# Mutations in a minibinder against a BON domain-containing protein

The surface that the binder covered on its target, a BON domain-containing protein from Gemmatimonadota, comprised one face of a helix, the neighbouring strand residues and several loops. It mixed methionine and leucine side chains with glutamines, acidic residues and loop arginines. The binder was a helical minibinder of 79 residues that met this surface with its first two helices.

Target sequence: MMTPRVLLQTAYLALVLTAAGCAPRPRPSALVDRSQDERIRREVEARLVSEPSVDASRVRVVVNGGEVQLQGAVRGMGALQCAMTNAQLVRGVRLVIDLLVLERGPATAQCLAPRPAQPAATGAARGR

Starting binder sequence: QKTPEEAFDIMAKAYEEFKRILRAAGIKDDAKKIALREEFFSYFREYFSPKGGPASPEDQEEAYKKIKELFERIRKLAQ

Modelled complex:
């Protein structure tokens, strides 16, 4: 009745229940807030999937403390800029880091996301 | 005259140099880094025609000059 196998199974089950209570939450780094990172990753990925100029299957999105790294490859500067813009527009993104390989392709591309406003020409007489 | 492939290679190298210079400058203001990147992109686009081939040699020379001036401005921000 109380075989070694049954005792081992009972102890294993009790250990699992105890372990669940002993790991209630991982403590984050004191200096890095990662509470929004999974939402940011999902939203950046969803934006990239919606862009015709960006092959989202070739782009990996890594988020740490609101910093977004884009890894992989894009074809042309237009697609690169479009991917960067989409990531930057997600709420809570602090910075986008380009770790993409830029492959040959169009210098411009249609991008559904609005381009960030460019700064006005510097100084009077443009070329100041 | 540059071929489309040569024009792309020149500008891709310029973008890699831009990233190195921007990182070396140590700028902490994220909004300023975004604005500098957008300025570089505008000059990158000027290097090509609206249809994607190389721009005229004159337009390419002007765009590249603007890029070099941008690099010097960024180096000065680094002190």
């Amino acid at each position: 009745m109380m075989t070694p196998r049954v005792l081992l199974q009972t102890a294993y089950l009790a250990l699992v229940l105890t372990a669940a209570g002993c790991a209630p939450r991982p403590r984050p780094s004191a200096l890095v807030d990662r509470s929004q990172d999974e939402r940011i990753r999902r939203e950046v990925e969803a934006r990239l999937v919606s862009e015709p100029s960006v092959d989202a299957s070739r782009v990996r999105v890594v988020v740490n403390g609101g910093e977004v790294q884009l890894q992989g490859a894009v074809r042309g500067m237009g697609a690169l800029q479009c991917a960067m813009t989409n990531a930057q527009l997600v709420r809570g993104v602090r910075l986008v880091i380009d770790l993409l390989v830029l492959e040959r392709g169009p210098a411009t591309a249609q991008c559904l996301a609005p381009r960030p406003a460019q700064p006005a020409a510097t100084g009077a007489a443009r070329g100041r | 005259q540059k071929t489309p492939e040569e024009a792309f290679d020149i500008m891709a190298k310029a973008y890699e140099e831009f990233k190195r210079i921007l990182r070396a400058a140590g700028i902490k203001d994220d909004a300023k880094k975004i604005a500098l990147r957008e300025e570089f992109f505008s000059y990158f686009r000027e290097y090509f025609s609206p249809k994607g081939g190389p721009a005229s040699p004159e337009d390419q020379e002007e765009a590249y000059k603007k890029i070099k001036e941008l690099f010097e401005r960024i180096r000065k921000l680094a002190q």

Nothing was measured in the laboratory: the structures and the effect called for each mutation were all computed predictions. Each round was made on, and compared with, the best design up to that point, termed the current lead.

## Round 1: R45->Q

When R45->Q was made in the starting binder, predicted binding stayed about level. In helix 2, R45 had hydrogen-bonded to target Q81 and rested against target T108, close to the like charge of target R115. Glutamine kept the hydrogen bond while shedding both the packing and the charge, changes that may have offset each other. The mutation was not kept.

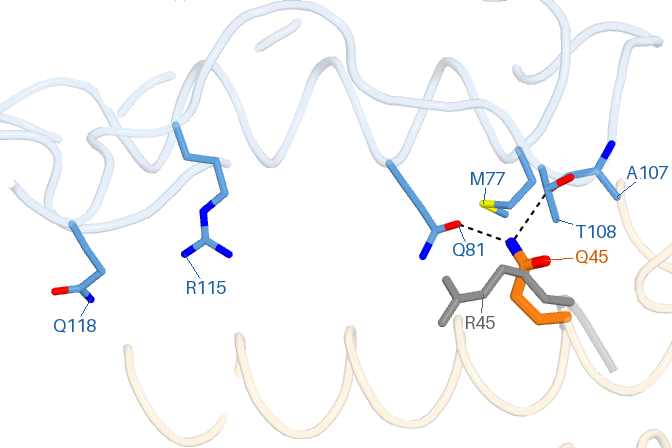
R45->Q with target M77, Q81, A107, T108, R115 and Q118, showing the old side chain in gray, the new one in orange and target residues in blue. Dashes in these pictures mark polar contacts in a single prediction; some don't hold up in repeat predictions, and the text doesn't count them.

## Round 2: R37->L

Against the current lead, R37->L was predicted to give a far poorer binder. R37, in helix 2, had lain against M84 of the target helix, and the variant could not be placed reliably. Leucine would ordinarily suit a methionine neighbour, so arginine's reach or polar tip probably mattered. R37 was retained.

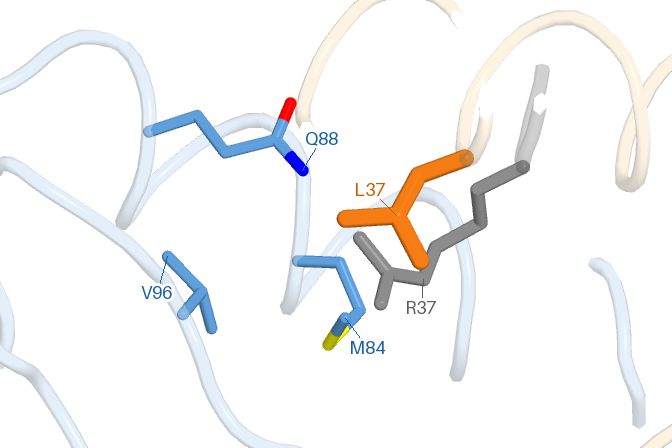
R37->L beside target M84, Q88 and V96.

## Round 3: E38->A

Applied to this binder, E38->A was predicted to be detrimental to binding. The helix 2 glutamate had leaned on P116 in a target loop, whereas alanine made no consistent contact. A methyl group was presumably too short to reach the proline ring, and the mutation was dropped.

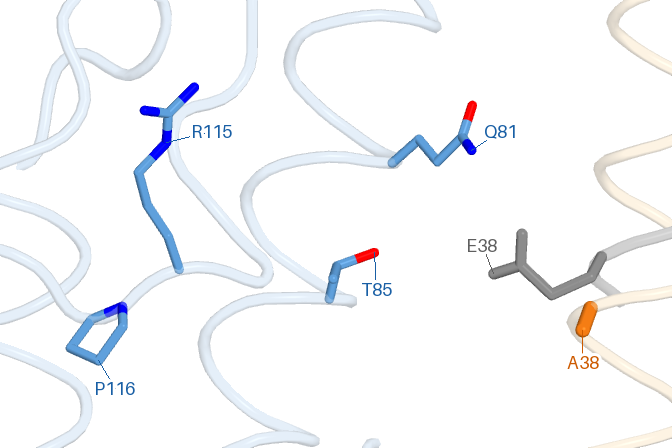
E38->A with target Q81, T85, R115 and P116.

## Round 4: F8->R

The computed call for F8->R was strongly affinity-reducing. In helix 1, F8 had lain across target L102, E103 and R104; with arginine, no dependable binding arrangement emerged. A positive charge may have been unwelcome between the target's nonpolar L102 and positive R104. The starting design remained the current lead.

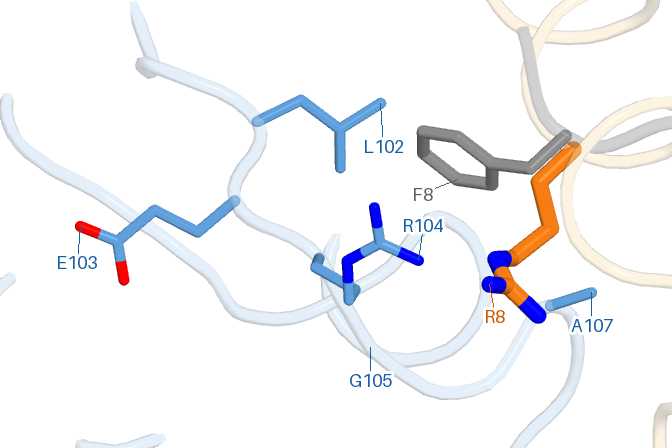
F8->R beside target L102, E103, R104, G105 and A107.

## Round 5: S42->Q + E62->A

In silico, S42->Q + E62->A was expected to raise affinity. Neither binder position, 42 in helix 2 or 62 in helix 3, made a lasting target contact before or after, so the contacts did not explain the gain. Both new residues are comfortable in helices, which may have helped the fold, but neither could be credited individually. The double mutant became the current lead.

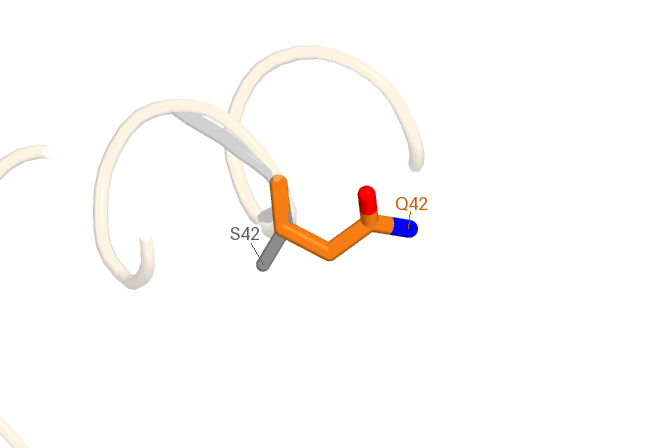
S42->Q, with the old binder laid onto the new pose and no target residue near enough to draw.

## Round 6: F48->I

With F48->I included, the binder was predicted to underperform the current lead. F48, at the end of helix 2, had sat against A107 in a target loop, which isoleucine only grazed. The binder shifted: its F41 and F44 gained contacts with target L80 and L102, respectively, but its Y15 left target M77, and its R37 and R45 lost hydrogen bonds to target Q88 and Q81. The ring seemed to help seat the helix, and F48 stayed.

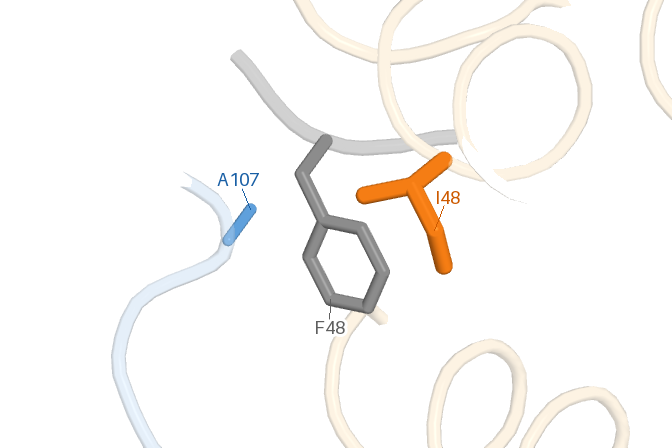
F48->I next to target A107.

## Round 7: K19->D

When K19->D was introduced, predicted binding fell sharply. K19, in helix 1, had formed a salt bridge with D98 on a target strand. Aspartate would have replaced that attraction with repulsion between carboxylates, a likely reason why the variant had no trustworthy placement. It was discarded.

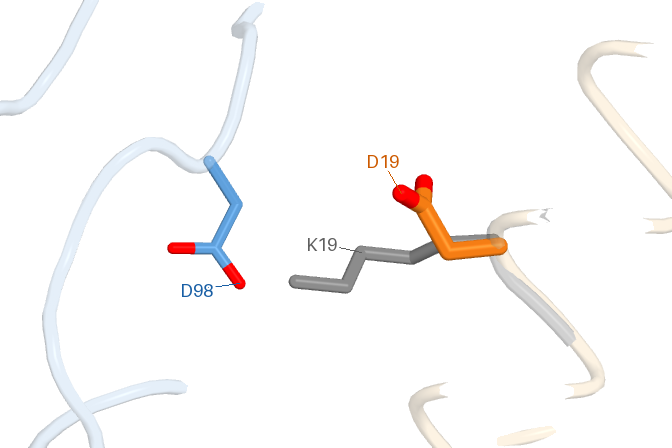
K19->D near target D98, with the variant laid onto the earlier design's pose.

## Round 8: K19->Y

Relative to the current lead, K19->Y was predicted to leave a much weaker binder. The complex could no longer be modelled with confidence once the lysine that paired with target D98 was gone. Because tyrosine is uncharged, this suggested that losing the positive partner was costly even without repulsion, although the ring's bulk may have contributed. Lysine was kept.

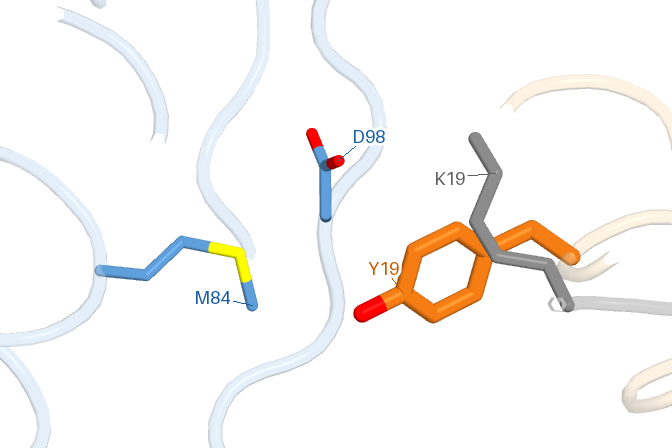
K19->Y with target M84 and D98.

## Round 9: Y15->K

Applied to the current lead, Y15->K was predicted to be severely detrimental. Y15, in helix 1, had nestled against target M77, L80 and D98 and hydrogen-bonded to that aspartate. Lysine could in principle pair with the acid, yet the variant found no reliable position. The site apparently favored a broad ring with a polar tip, and Y15 remained.

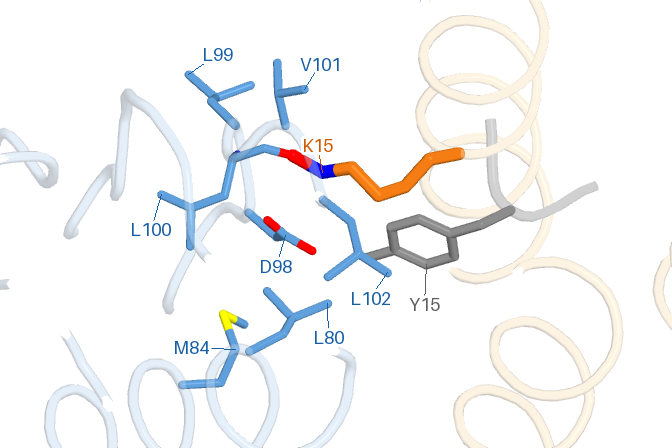
Y15->K among target L80, M84, D98, L99, L100, V101 and L102.

## Round 10: D9->Q

The prediction for D9->Q was affinity-reducing. D9, in helix 1, had made a salt bridge with target R104, while glutamine held no regular contact. In the shifted complex, binder E5 paired with that arginine and binder F41 met target M77, but binder K33 left target L95 and binder R37 lost its hydrogen bond to target Q88. The substitute ion pair apparently did not compensate, and D9 was retained.

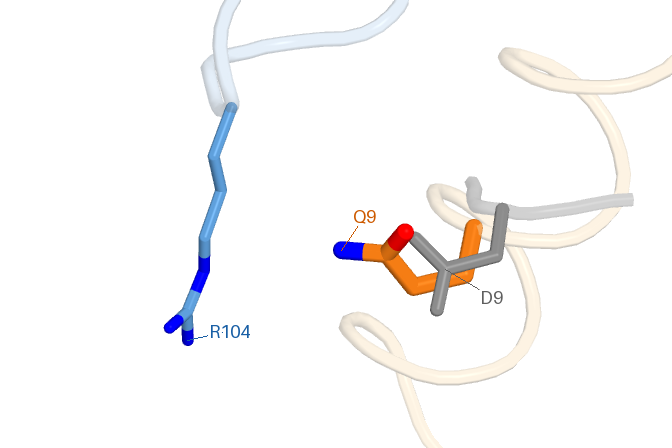
D9->Q next to target R104.

## Round 11: F8->Q

In silico, F8->Q was expected to leave affinity about the same. The ring had rested on target L102 and R104 in the current lead, whereas glutamine just brushed target R104, G105 and A107. An aromatic residue thus appeared dispensable here, suggesting that arginine's charge or length had caused the loss in round 4. The mutation was not carried forward.

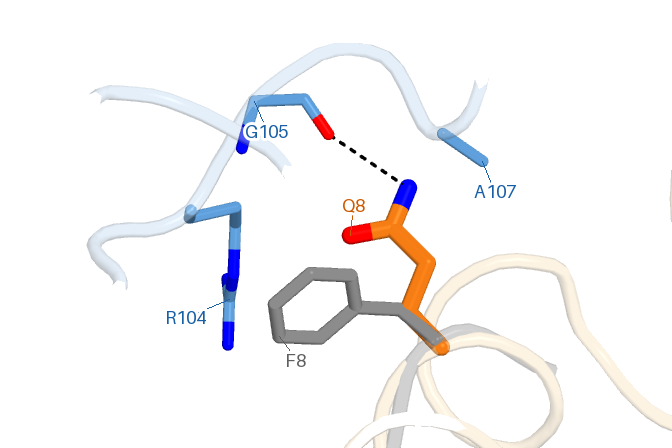
F8->Q with target R104, G105 and A107, the old binder laid onto the new pose.

## Round 12: F41->L

Carrying F41->L, the binder was predicted to trail the current lead. F41, in helix 2, had pressed against target Q81; leucine met target M77 instead, and the binder moved so that its F44 reached target L102. The smaller side chain may have covered the target helix less well than the flat ring. F41 stayed.

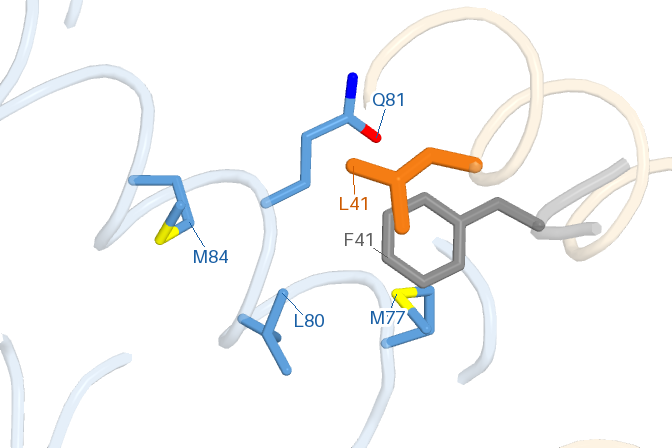
F41->L beside target M77, L80, Q81 and M84.

## Round 13: K19->E

When K19->E was made, modelled binding dropped steeply. The lysine that had bridged to target D98 was again replaced by an acid, and again no convincing complex resulted. Glutamate's extra length over aspartate brought no rescue, pointing to charge as the main problem. The current lead stood.

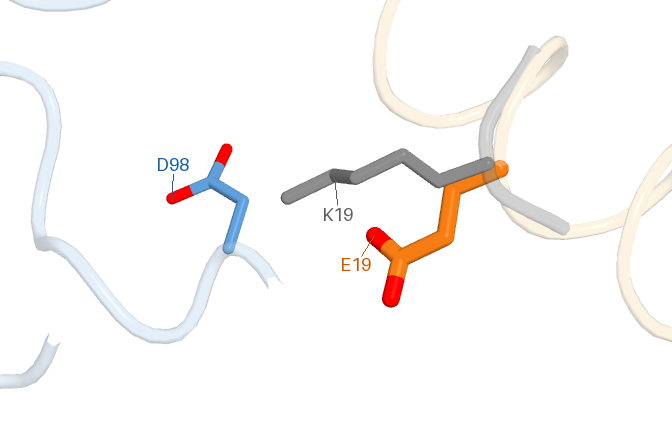
K19->E near target D98, with the variant laid onto the earlier design's pose.

## Round 14: F44->A

Against the current lead, F44->A was predicted to give a better binder. F44, in helix 2, had lain on target M77, which alanine scarcely reached. However, binder F41 gained packing against target M77 and L80, while binder K33 lost touch with target L95. Removing one ring plausibly let its neighbour a turn away settle onto the target helix. The mutation joined the current lead.

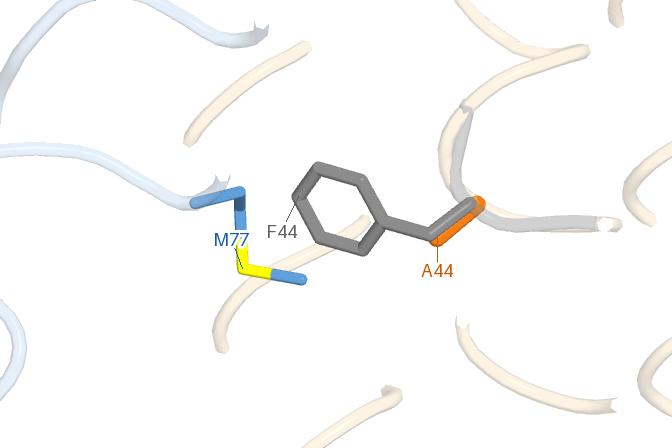
F44->A next to target M77, with the old binder laid onto the new pose.

## Round 15: K19->R + E39->N

Applied together, K19->R + E39->N were predicted to be roughly neutral for binding. Arginine preserved the salt bridge to target D98, packed against it and hydrogen-bonded to the backbone of target D98 and L100. In helix 2, position 39 lost its contact with target P119, while binder K33 regained target L95. The result fitted a need for positive charge at position 19, though the two mutations could have masked each other. Neither was kept.

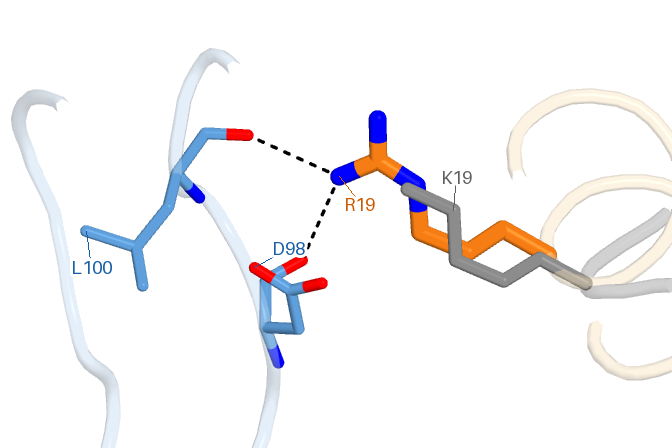
K19->R with target D98 and L100.

## Round 16: S49->M

The computed call for S49->M was affinity-enhancing. In the loop following helix 2, serine had only skimmed target T108. Methionine packed against it, and the adjacent binder F48 gained contact with target M77. The longer, flexible nonpolar side chain probably filled space at the edge of the interface. This variant became the current lead.

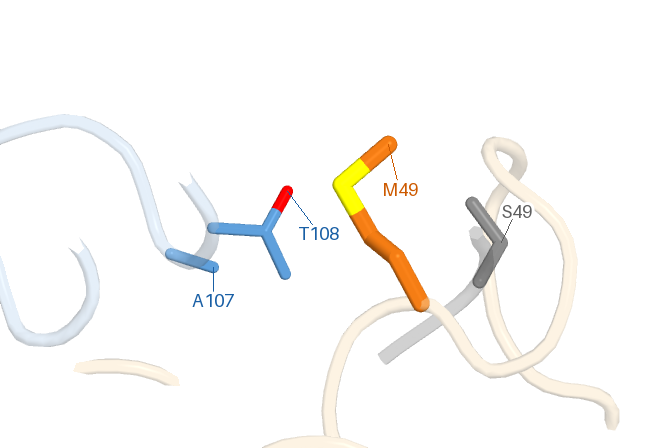
S49->M beside target A107 and T108.

## Round 17: F48->L

In silico, F48->L was expected to lower affinity greatly. Leucine still contacted target M77 and A107, as phenylalanine had, and binder R45 merely moved its packing from target R115 to T108. These contacts did not account for so large a loss. Together with round 6, the result suggested a preference for the ring's size or shape, and F48 was retained.

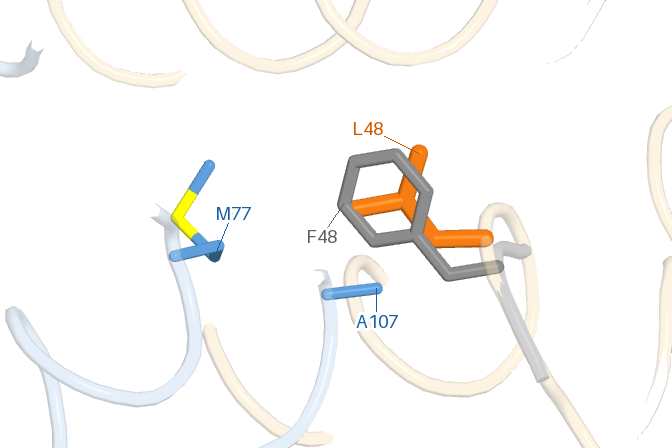
F48->L with target M77 and A107.

## Round 18: A12->I + E38->D

With A12->I + E38->D included, the binder was predicted to fall far behind the current lead. In helix 1, isoleucine turned a glancing contact with target L102 into packing; binder F8 also reached target G76, but binder E5 lost a backbone hydrogen bond with target R104. Aspartate at position 38 lost target P116, as alanine had. Crowding at position 12, shortening at 38 or both could have been responsible, and neither mutation was kept.

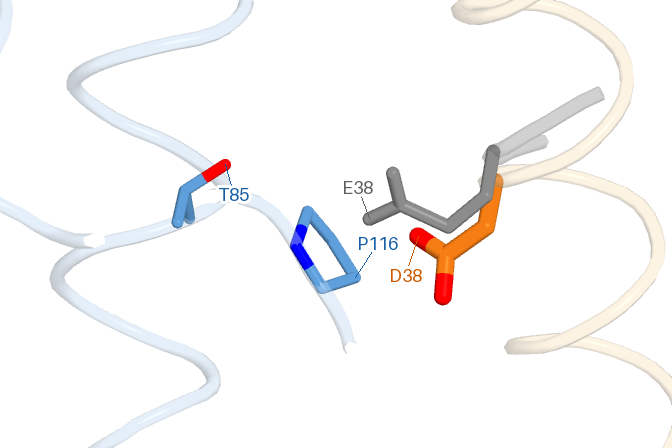
E38->D beside target T85 and P116.

## Round 19: F8->V + K19->Q

When F8->V + K19->Q was introduced, predicted binding declined drastically. The pair removed the ring lying on target L102, E103 and R104 and the charge paired with target D98, leaving the binder's placement uncertain. Earlier rounds made the lost charge the likelier cause, but neither mutation was tried alone. Both were discarded.

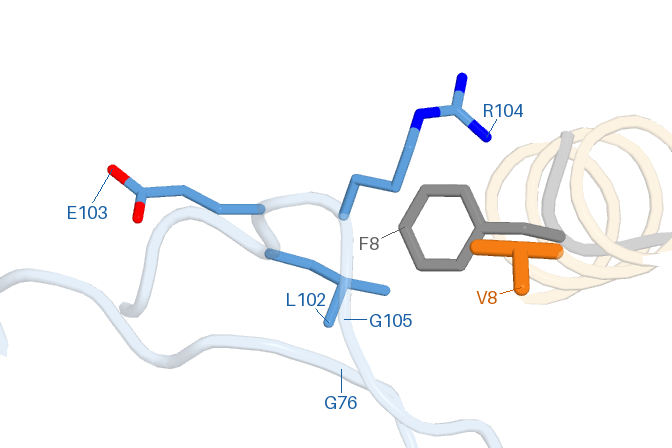
F8->V with target G76, L102, E103, R104 and G105, the variant laid onto the earlier design's pose.

## The resulting design

The best design carried S42->Q + F44->A + S49->M + E62->A. It was predicted to bind far better than the starting design, and its interface was modelled with confidence.

Final binder sequence: QKTPEEAFDIMAKAYEEFKRILRAAGIKDDAKKIALREEFFQYAREYFMPKGGPASPEDQEAAYKKIKELFERIRKLAQ

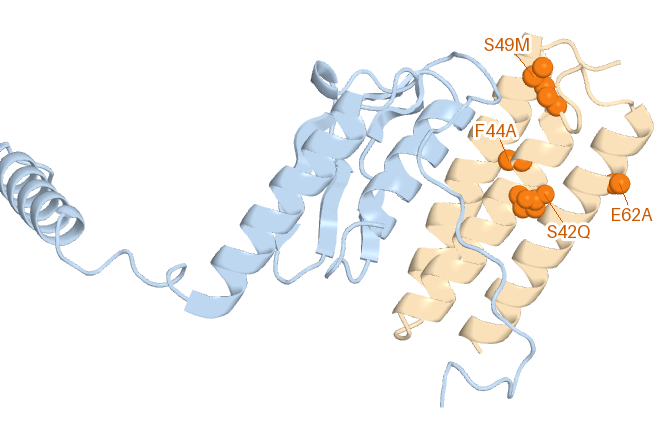
The whole final complex, with the target in pale blue, the binder in pale orange and side chains that differ from the start as orange spheres.

## What the predictions favored

On binder helix 1, the predictions favored complementary charges: a positive residue at position 19 for target D98, and an acid at position 9 for target R104. Tyrosine at position 15 supplied both packing against target L80 and a hydrogen bond to target D98. Position 8 accepted phenylalanine or glutamine.

On binder helix 2, they favored arginine at position 37, which in the final complex lay on target M84 and hydrogen-bonded to target Q88 and the backbone of target V96. Glutamate at 38 had the length to reach target P116. Phenylalanine was preferred at 41, against target L80 and Q81, and at 48, against target M77 and A107, with a small residue between them at 44. Either arginine or glutamine at 45 could hydrogen-bond to target Q81. Just beyond the helix, methionine at 49 suited target T108, and away from the contacts, binder Q42 and A62 helped as a pair.

The predictions argued against acidic or uncharged residues at binder position 19, arginine at 8, glutamine at 9, lysine at 15, leucine at 37, shorter side chains at 38, and branched aliphatic replacements for the rings at 41 and 48.